Designing an antibody Fv against a dihydroneopterin aldolase

This site mixes greasy and charged chemistry: helical valines lie among lysine and glutamate side chains, next to loops bearing arginine, aspartate and tyrosine. A binder has to cover the nonpolar parts without stranding the charges. The target is 7,8-dihydroneopterin aldolase from the Bacteroidota/Chlorobiota group. All structures and binding changes here are computed, not measured.

Target: MGTVALEGIEIFAYHGTSDEEQKIGNKFSIDVTIQTDFLEAARLDRLRDTVNYEVVYKVVVEVMSKPSRLLEHIAYNIIEGLRATYPNVESIEVSVSKFNPPVGGVCARSRITMKG

Starting Fv: VH: EVQLLESGGGLVQPGGSLRLSCAASGFTVSSYYMNWVRQAPGKGLEWVSSIRGIEGSTYYADSLKGRFTISRDNSKNTLYLQMNSLRAEDTAVYYCARWEYFRITIWGQGTLVTVSS VL: QSVLTQPPSASGTPGQRVTISCTGTSSIIGGNTVYSWYQQLPGTAPKLLIYGSNRRPSGVPNRFSGSKSGTSASLAISGLRSEDFADYYCGTTDLLLDIEVFGGGTRLEIK

Structure prediction before any mutation:
Amino acid sequence: MGTVALEGIEIFAYHGTSDEEQKIGNKFSIDVTIQTDFLEAARLDRLRDTVNYEVVYKVVVEVMSKPSRLLEHIAYNIIEGLRATYPNVESIEVSVSKFNPPVGGVCARSRITMKG
Amino acid sequence: EVQLLESGGGLVQPGGSLRLSCAASGFTVSSYYMNWVRQAPGKGLEWVSSIRGIEGSTYYADSLKGRFTISRDNSKNTLYLQMNSLRAEDTAVYYCARWEYFRITIWGQGTLVTVSS
Amino acid sequence: QSVLTQPPSASGTPGQRVTISCTGTSSIIGGNTVYSWYQQLPGTAPKLLIYGSNRRPSGVPNRFSGSKSGTSASLAISGLRSEDFADYYCGTTDLLLDIEVFGGGTRLEIK
């Protein structure tokens, strides 16, 4: 059992709880960590028998292109997309961060983390 | 309420050109990987082309050799397929299709293209 | 040579179970390949039946099931009905090469 991670994915996207926020857009950071068994792929040098982080990235980008209100919904959709792509992995952990969130004061980021 | 509606099919001579349209409703085309898939009479499904991501990267089946161009107009929420240098073997029903997460979730009803003298 | 190979036909009688195979014969098919299945009724567009190799979308009856072993996938249909007369296609996406692939299709006859 091992870990495949793709961390610090930065994407400008149009998520938010208000129409104005969704129109303006914001920068987001996504971290993905997947627990899976890749021992056979590692022993045999087989790309297609492990979780491919380029594929993980493409799934994340697809989810981020759909405007959402909640960071929780974004994380939920990333987990569902990755589970549809890799149904047999042990676990998927996703963190979604919004930079400079509109919270009525100065705040560097808001973040949620979801495991599925 | 999610729908894809293809149009622009018809009869065209070999060597001719045709542009297919696919109007989408109920979702935003730039948020999904969009595809054209064709089916020759009595034959199976054959993937033709995809347009993907916000930047609109395009991909084509090797057999088309640059004769077809996929595009979209996000302001009209419409997908297009420009088909040039048409051949008899391009005769098929052309489906517009929405992909998400390793499957096609929505198919249009298709538009028939017939390439014949 | 095809990337995904299906038998051209299958048959069964009402109430029985039938299985349709889809075998990967190309180097792009590996242990992490995820399969989808599509049903195409006569004169209609295809419809998603199975995704994730073994998952059903909402509205698809549980008598349809999918499985995967190695580089092969199977669609099983139990409790066959006359309305199951259709063509069935397996498919997969390769996001490394950015291509979509379909099997050749299987015509299911209900006798």
């Amino acid at each position: 059992m091992g870990t495949v991670a793709l961390e610090g994915i930065e994407i400008f996207a149009y998520h938010g709880t208000s129409d104005e926020e969704q129109k303006i857009g914001n920068k987001f950071s996504i971290d993905v960590t997947i627990q899976t068994d890749f021992l056979e792929a590692a022993r045999l040098d087989r790309l297609r028998d492990t979780v491919n982080y380029e594929v993980v990235y493409k799934v994340v980008v697809e989810v981020m292109s759909k405007p959402s209100r909640l960071l929780e919904h974004i994380a939920y959709n990333i987990i569902e997309g990755l589970r549809a792509t890799y149904p047999n992995v042990e676990s998927i952990e996703v963190s979604v961060s919004k930079f400079n969130p509109p919270v009525g004061g100065v705040c560097a980021r808001s973040r949620i983390t979801m495991k599925g | 309420e999610v729908q894809l509606l293809e149009s622009g099919g018809g009869l065209v001579q070999p060597g001719g050109s045709l542009r297919l349209s696919c109007a989408a409703s109920g979702f935003t085309v730039s948020s999904y990987y969009m595809n054209w898939v064709r089916q020759a009479p009595g034959k199976g499904l054959e993937w033709v082309s995809s347009i993907r991501g916000i930047e609109g990267s395009t991909y084509y089946a090797d057999s088309l050799k640059g004769r077809f161009t996929i595009s979209r107009d996000n302001s009209k929420n419409t997908l297009y397929l420009q088909m040039n240098s048409l051949r008899a073997e391009d005769t098929a029903v052309y489906y517009c299709a929405r992909w998400e997460y390793f499957r096609i979730t929505i198919w249009g009803q298709g538009t028939l293209v017939t390439v014949s003298s | 040579q095809s990337v995904l190979t299906q038998p051209p036909s299958a048959s069964g009688t009402p109430g029985q179970r039938v299985t349709i195979s889809c075998t990967g014969t190309s180097s792009i098919i590996g242990g992490n390949t995820v399969y989808s299945w599509y049903q195409q009724l006569p004169g209609t567009a295809p419809k998603l039946l199975i995704y994730g190799s073994n998952r059903r979308p909402s509205g698809v009856p549980n008598r349809f099931s999918g499985s995967k072993s190695g580089t092969s996938a199977s669609l099983a249909i139990s409790g066959l009905r006359s309305e199951d007369f259709a063509d069935y296609y397996c498919g997969t996406t390769d996001l490394l090469l950015d291509i979509e692939v379909f099997g050749g299709g299987t015509r299911l006859e209900i006798k």

Numbering is sequential along each chain. Binder residues are marked VH or VL, and unmarked residues are the target's. Initially, the VH loops cover the helix around Glu62, while VL Asp94 and VL Asp98 form salt bridges with Arg48 and Lys58. Each round edits the incumbent, the best design so far.

When VH Glu100Lys/Phe102Tyr is introduced, the complex is predicted to be weaker. In the incumbent's CDR-H3, VH Glu100 only grazes Glu62, and VH Phe102 rests on Val55 and Thr85. The variant has no reliable pose, so neither the charge reversal nor the added hydroxyl can be singled out.

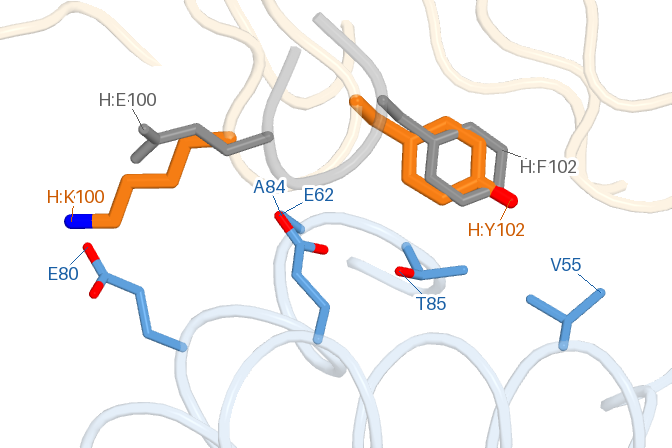
VH Glu100Lys/Phe102Tyr near Val55, Glu62 and Thr85, with old side chains gray, new ones orange and target residues blue. Only one of the repeated predictions is pictured each time, with dashes for its possible hydrogen bonds; only those that persist from model to model count as bonds in the text.

Swapped into the incumbent, VL Leu97Thr does not appreciably alter predicted binding. The CDR-L3 leucine merely brushes Arg48, and threonine makes no lasting contact, which suggests a peripheral position. The incumbent stays.

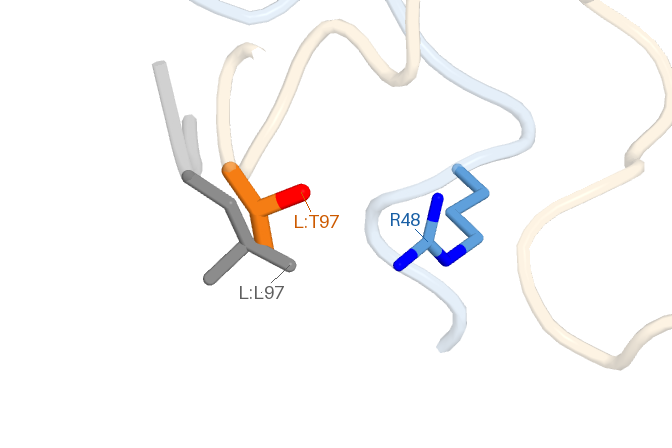
VL Leu97Thr beside Arg48.

Modelling VL Gly31Asn/Asp94Ser suggests far poorer binding. VL Gly31, in CDR-L1, had a backbone hydrogen bond to Asp49, and VL Asp94 paired with Arg48. Serine cannot supply that countercharge, a plausible cost, but the edits come together and leave no dependable pose to inspect.

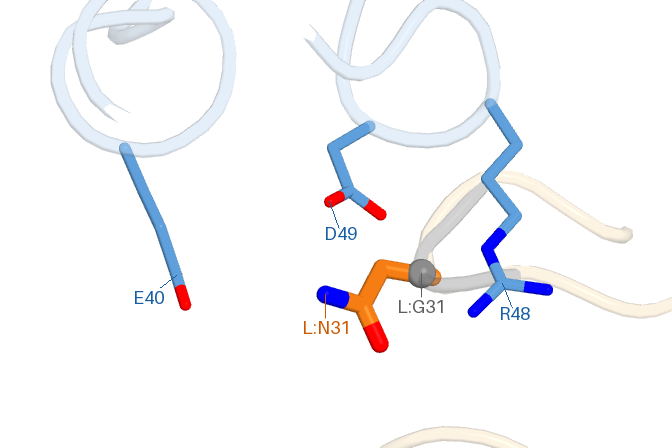
VL Gly31Asn near Arg48 and Asp49.

VH Ser31Lys/Trp99Arg with VL Leu96Trp, compared with the incumbent, is predicted to reduce affinity sharply. VH Ser31 hydrogen-bonded to Ser65, VH Trp99 lay against Glu62, and VL Leu96 fitted among Leu47, Asn52, Glu54 and Val55. Added positive charge or added bulk could be responsible, but the variant cannot be placed with confidence.

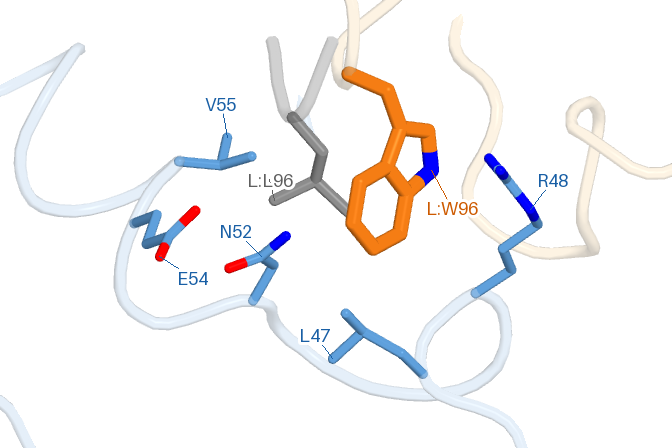
VL Leu96Trp among Leu47, Asn52, Glu54 and Val55.

When you put VH Tyr33Asp into the binder, predicted affinity falls. This CDR-H1 tyrosine hydrogen-bonded to the Lys58 backbone and leaned on Glu62. No trustworthy pose emerges, but aspartate is probably too short for that bond and would bring acid near acid. The starting design remains the incumbent.

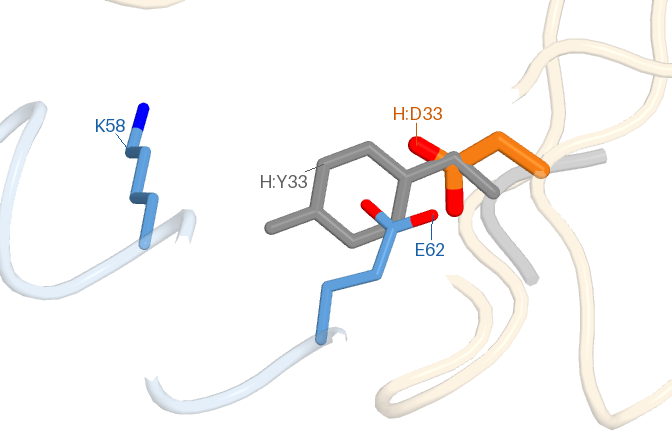
VH Tyr33Asp beside Lys58 and Glu62.

When VH Gly53Leu and VL Asn32Leu/Val34Ala are introduced, the modelled complex is tighter. VH Leu53 gives CDR-H2 a contact with Glu62 that glycine lacked. VL Leu32 gives up asparagine's hydrogen bonds to Arg48 and Thr50 but still lies against Asp49, Thr50 and Tyr86. VL Ala34 keeps Pro87 and adds Thr85. Better nonpolar fit may outweigh the lost bonds, though no edit is isolated. All three carry forward.

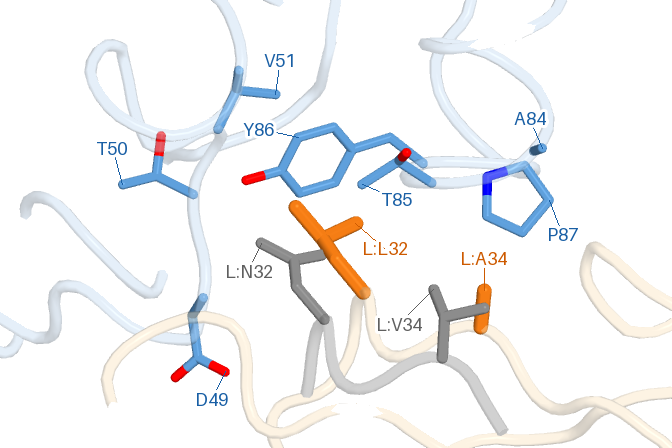
VL Asn32Leu/Val34Ala near Thr50, Thr85, Tyr86 and Pro87.

Swapped into this new incumbent, VH Tyr101Arg impairs predicted binding. The ring covered Val59, Glu62, Val63 and Gly81, and the residue made a backbone hydrogen bond to Glu62. Arginine loses all of this and only skims His73 and Asn77. A flexible cation seems a poor substitute for a ring on this largely nonpolar patch, even with glutamate nearby.

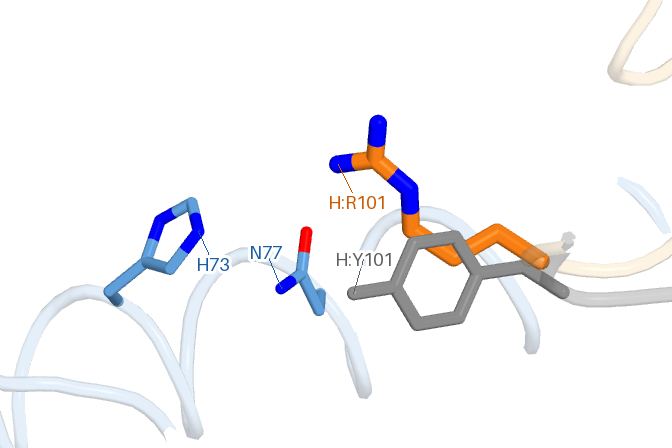
VH Tyr101Arg near His73 and Asn77, with the old binder laid onto the new pose.

Modelling VH Phe102Tyr with VL Leu96Ile suggests better binding, and both are kept. VH Tyr102 still meets Val55 and Thr85, and VL Ile96 meets Leu47 and Arg48, as the leucine had come to do. These unchanged contacts do not explain the gain. The result does cast suspicion on VH Glu100Lys in the first round, although the background has since changed.

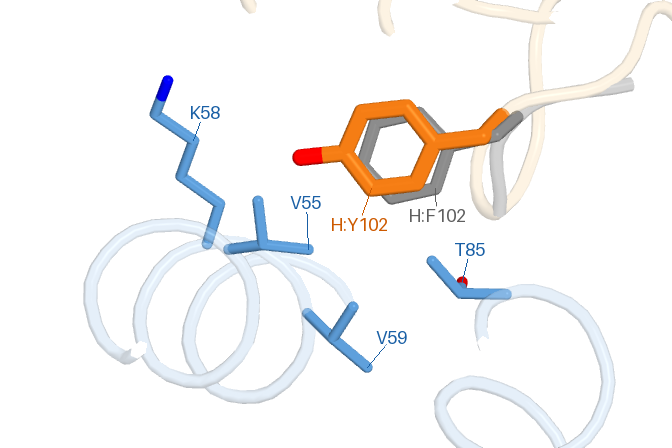
VH Phe102Tyr near Val55 and Thr85.

VH Arg52Asp, compared with the incumbent, is predicted to enhance affinity. The CDR-H2 arginine pressed against Lys58, setting two positive charges side by side. Aspartate makes no persistent contact here, so the benefit probably comes from relieving repulsion. The edit carries forward.

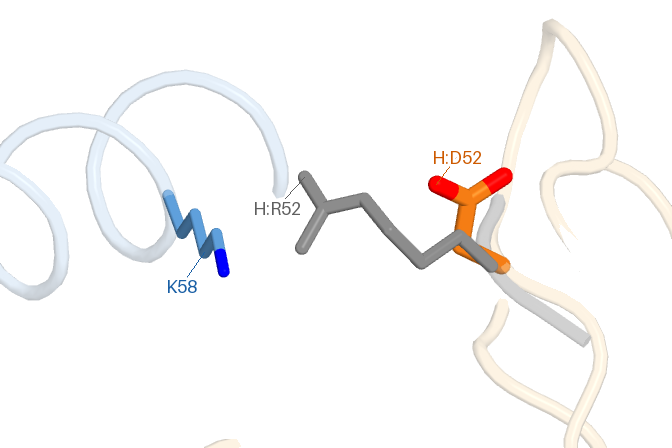
VH Arg52Asp beside Lys58.

When you put VH Tyr101Phe and VL Leu97Thr into the binder, predicted affinity roughly holds. VH Phe101 keeps the tyrosine's packing and its backbone bond to Glu62, so the hydroxyl looks dispensable. Neither residue at VL 97 engages the target steadily. The incumbent is unchanged.

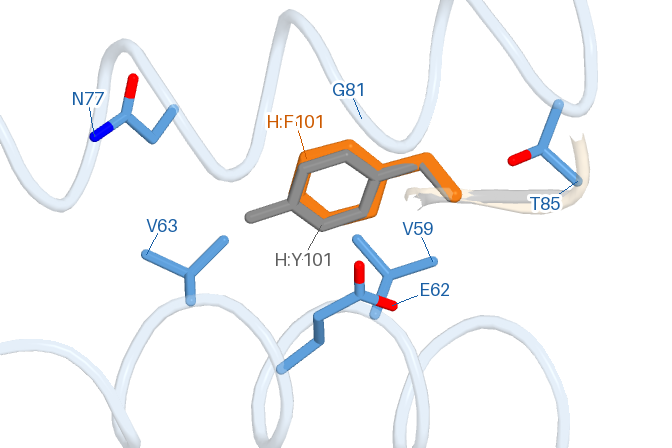
VH Tyr101Phe among Val59, Glu62, Val63 and Gly81.

When VH Tyr101Phe is introduced with VL Gly31Pro, the complex is predicted to be tighter, and both edits stay. The ring's contacts again persist. VL Pro31 trades glycine's backbone bond to Asp49 for packing against that residue and a backbone bond to Asn88. Elsewhere, VH Asp52 now forms a salt bridge with Lys58, while VL Arg55 loses its bridge to Glu80. Given the previous round, proline is the likelier contributor, perhaps by stiffening CDR-L1, but it is not tested alone.

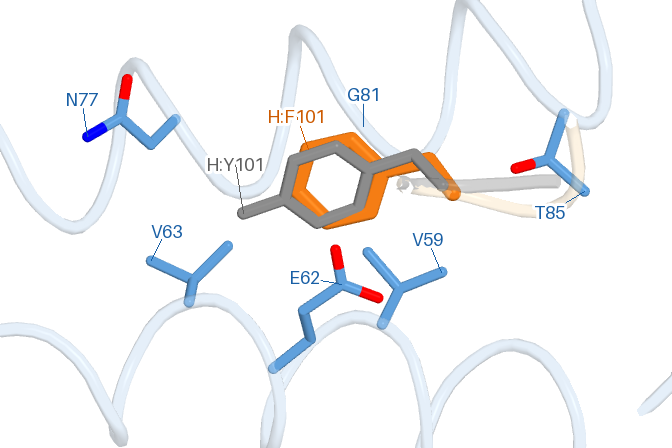
VH Tyr101Phe against Val59, Glu62, Val63 and Gly81.

Swapped into the incumbent, VL Leu32Phe impairs predicted binding. Leucine sat against Thr50, Val51, Tyr86 and Asn88. Phenylalanine drops Asn88 and reaches Thr36, Asp49 and Val89, while Lys58 loses its bridge to VH Asp52 and its packing with VH Tyr33. The larger ring may shift the whole Fv, gaining local contact at a cost elsewhere.

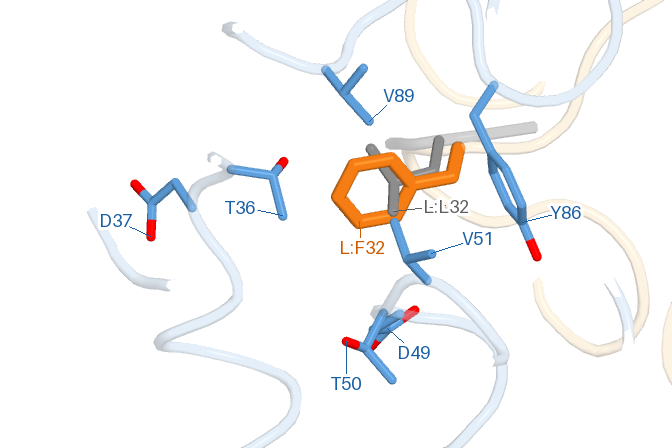
VL Leu32Phe near Thr36, Thr50, Val51, Tyr86 and Val89.

Modelling VL Leu95Phe/Ile96Phe suggests poorer binding. VL Phe95 retains Val55, Thr85 and Tyr86 but loses the backbone bond to Asn52, and VL Phe96 retains Leu47 and Arg48. VL Arg55 regains Glu80, yet the bridge from VH Asp52 to Lys58 and the bond from VL Pro31 to Asn88 disappear. The rings find no new partners, and one or both may be too bulky.

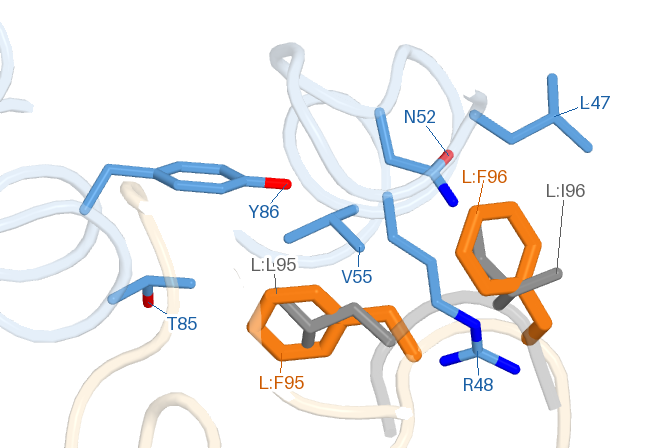
VL Leu95Phe/Ile96Phe near Leu47, Arg48, Val55 and Tyr86.

VH Phe101Tyr with VL Ser27Arg/Leu95Glu, compared with the incumbent, is predicted to reduce affinity. VH Tyr101 keeps the ring's contacts, and VL Arg27 makes a backbone bond to Arg48, which serine scarcely reached. VL Glu95 stays on Val55 and hydrogen-bonds to Tyr86, but loses the Asn52 bond and the packing on Thr85 and Tyr86. The bridge from VH Asp52 also breaks. Placing charge on a nonpolar surface is a plausible cause, though the edits are not separated.

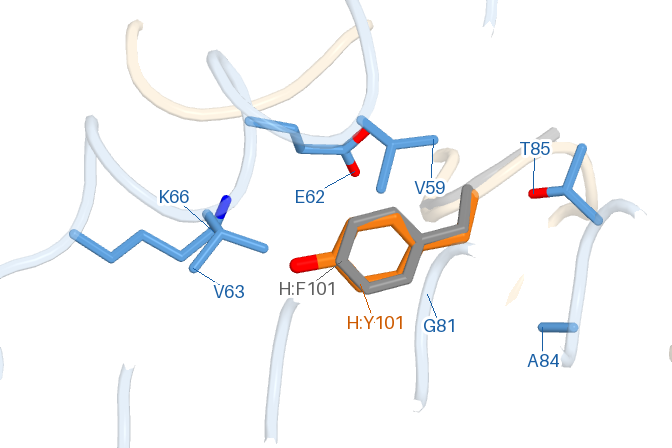
VH Phe101Tyr near Val59, Glu62, Val63 and Gly81.

The best design overall carries VH Arg52Asp/Gly53Leu/Tyr101Phe/Phe102Tyr and VL Gly31Pro/Asn32Leu/Val34Ala/Leu96Ile. It is predicted to bind far better than the start, with a confidently modelled interface.

Final Fv: VH: EVQLLESGGGLVQPGGSLRLSCAASGFTVSSYYMNWVRQAPGKGLEWVSSIDLIEGSTYYADSLKGRFTISRDNSKNTLYLQMNSLRAEDTAVYYCARWEFYRITIWGQGTLVTVSS VL: QSVLTQPPSASGTPGQRVTISCTGTSSIIGPLTAYSWYQQLPGTAPKLLIYGSNRRPSGVPNRFSGSKSGTSASLAISGLRSEDFADYYCGTTDLILDIEVFGGGTRLEIK

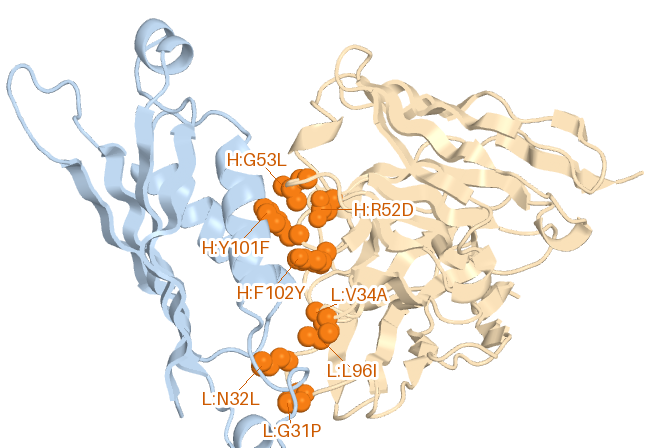
The whole final complex, with the target pale blue, the binder pale orange and side chains that differ from the start as orange spheres.

The predictions favor an aromatic ring at VH 101 over Val59, Val63 and Gly81, and another at VH 102 against Val55 and Thr85. Around Lys58, they favor tyrosine at VH 33 and aspartate at VH 52, with VL Asp98 retained, as is VL Asp94 opposite Arg48. The target's loops appear to suit moderate aliphatic side chains: leucine at VL 32 and VL 95, and isoleucine at VL 96. VL Pro31, VL Ala34 and VH Leu53 have support only in combination with other edits.

The predictions argue against arginine at VH 52 or VH 101, aspartate at VH 33 and phenylalanine at VL 32. Less certainly, they discourage rings at VL 95 and VL 96, charge at VL 95 and removal of the acid at VL 94.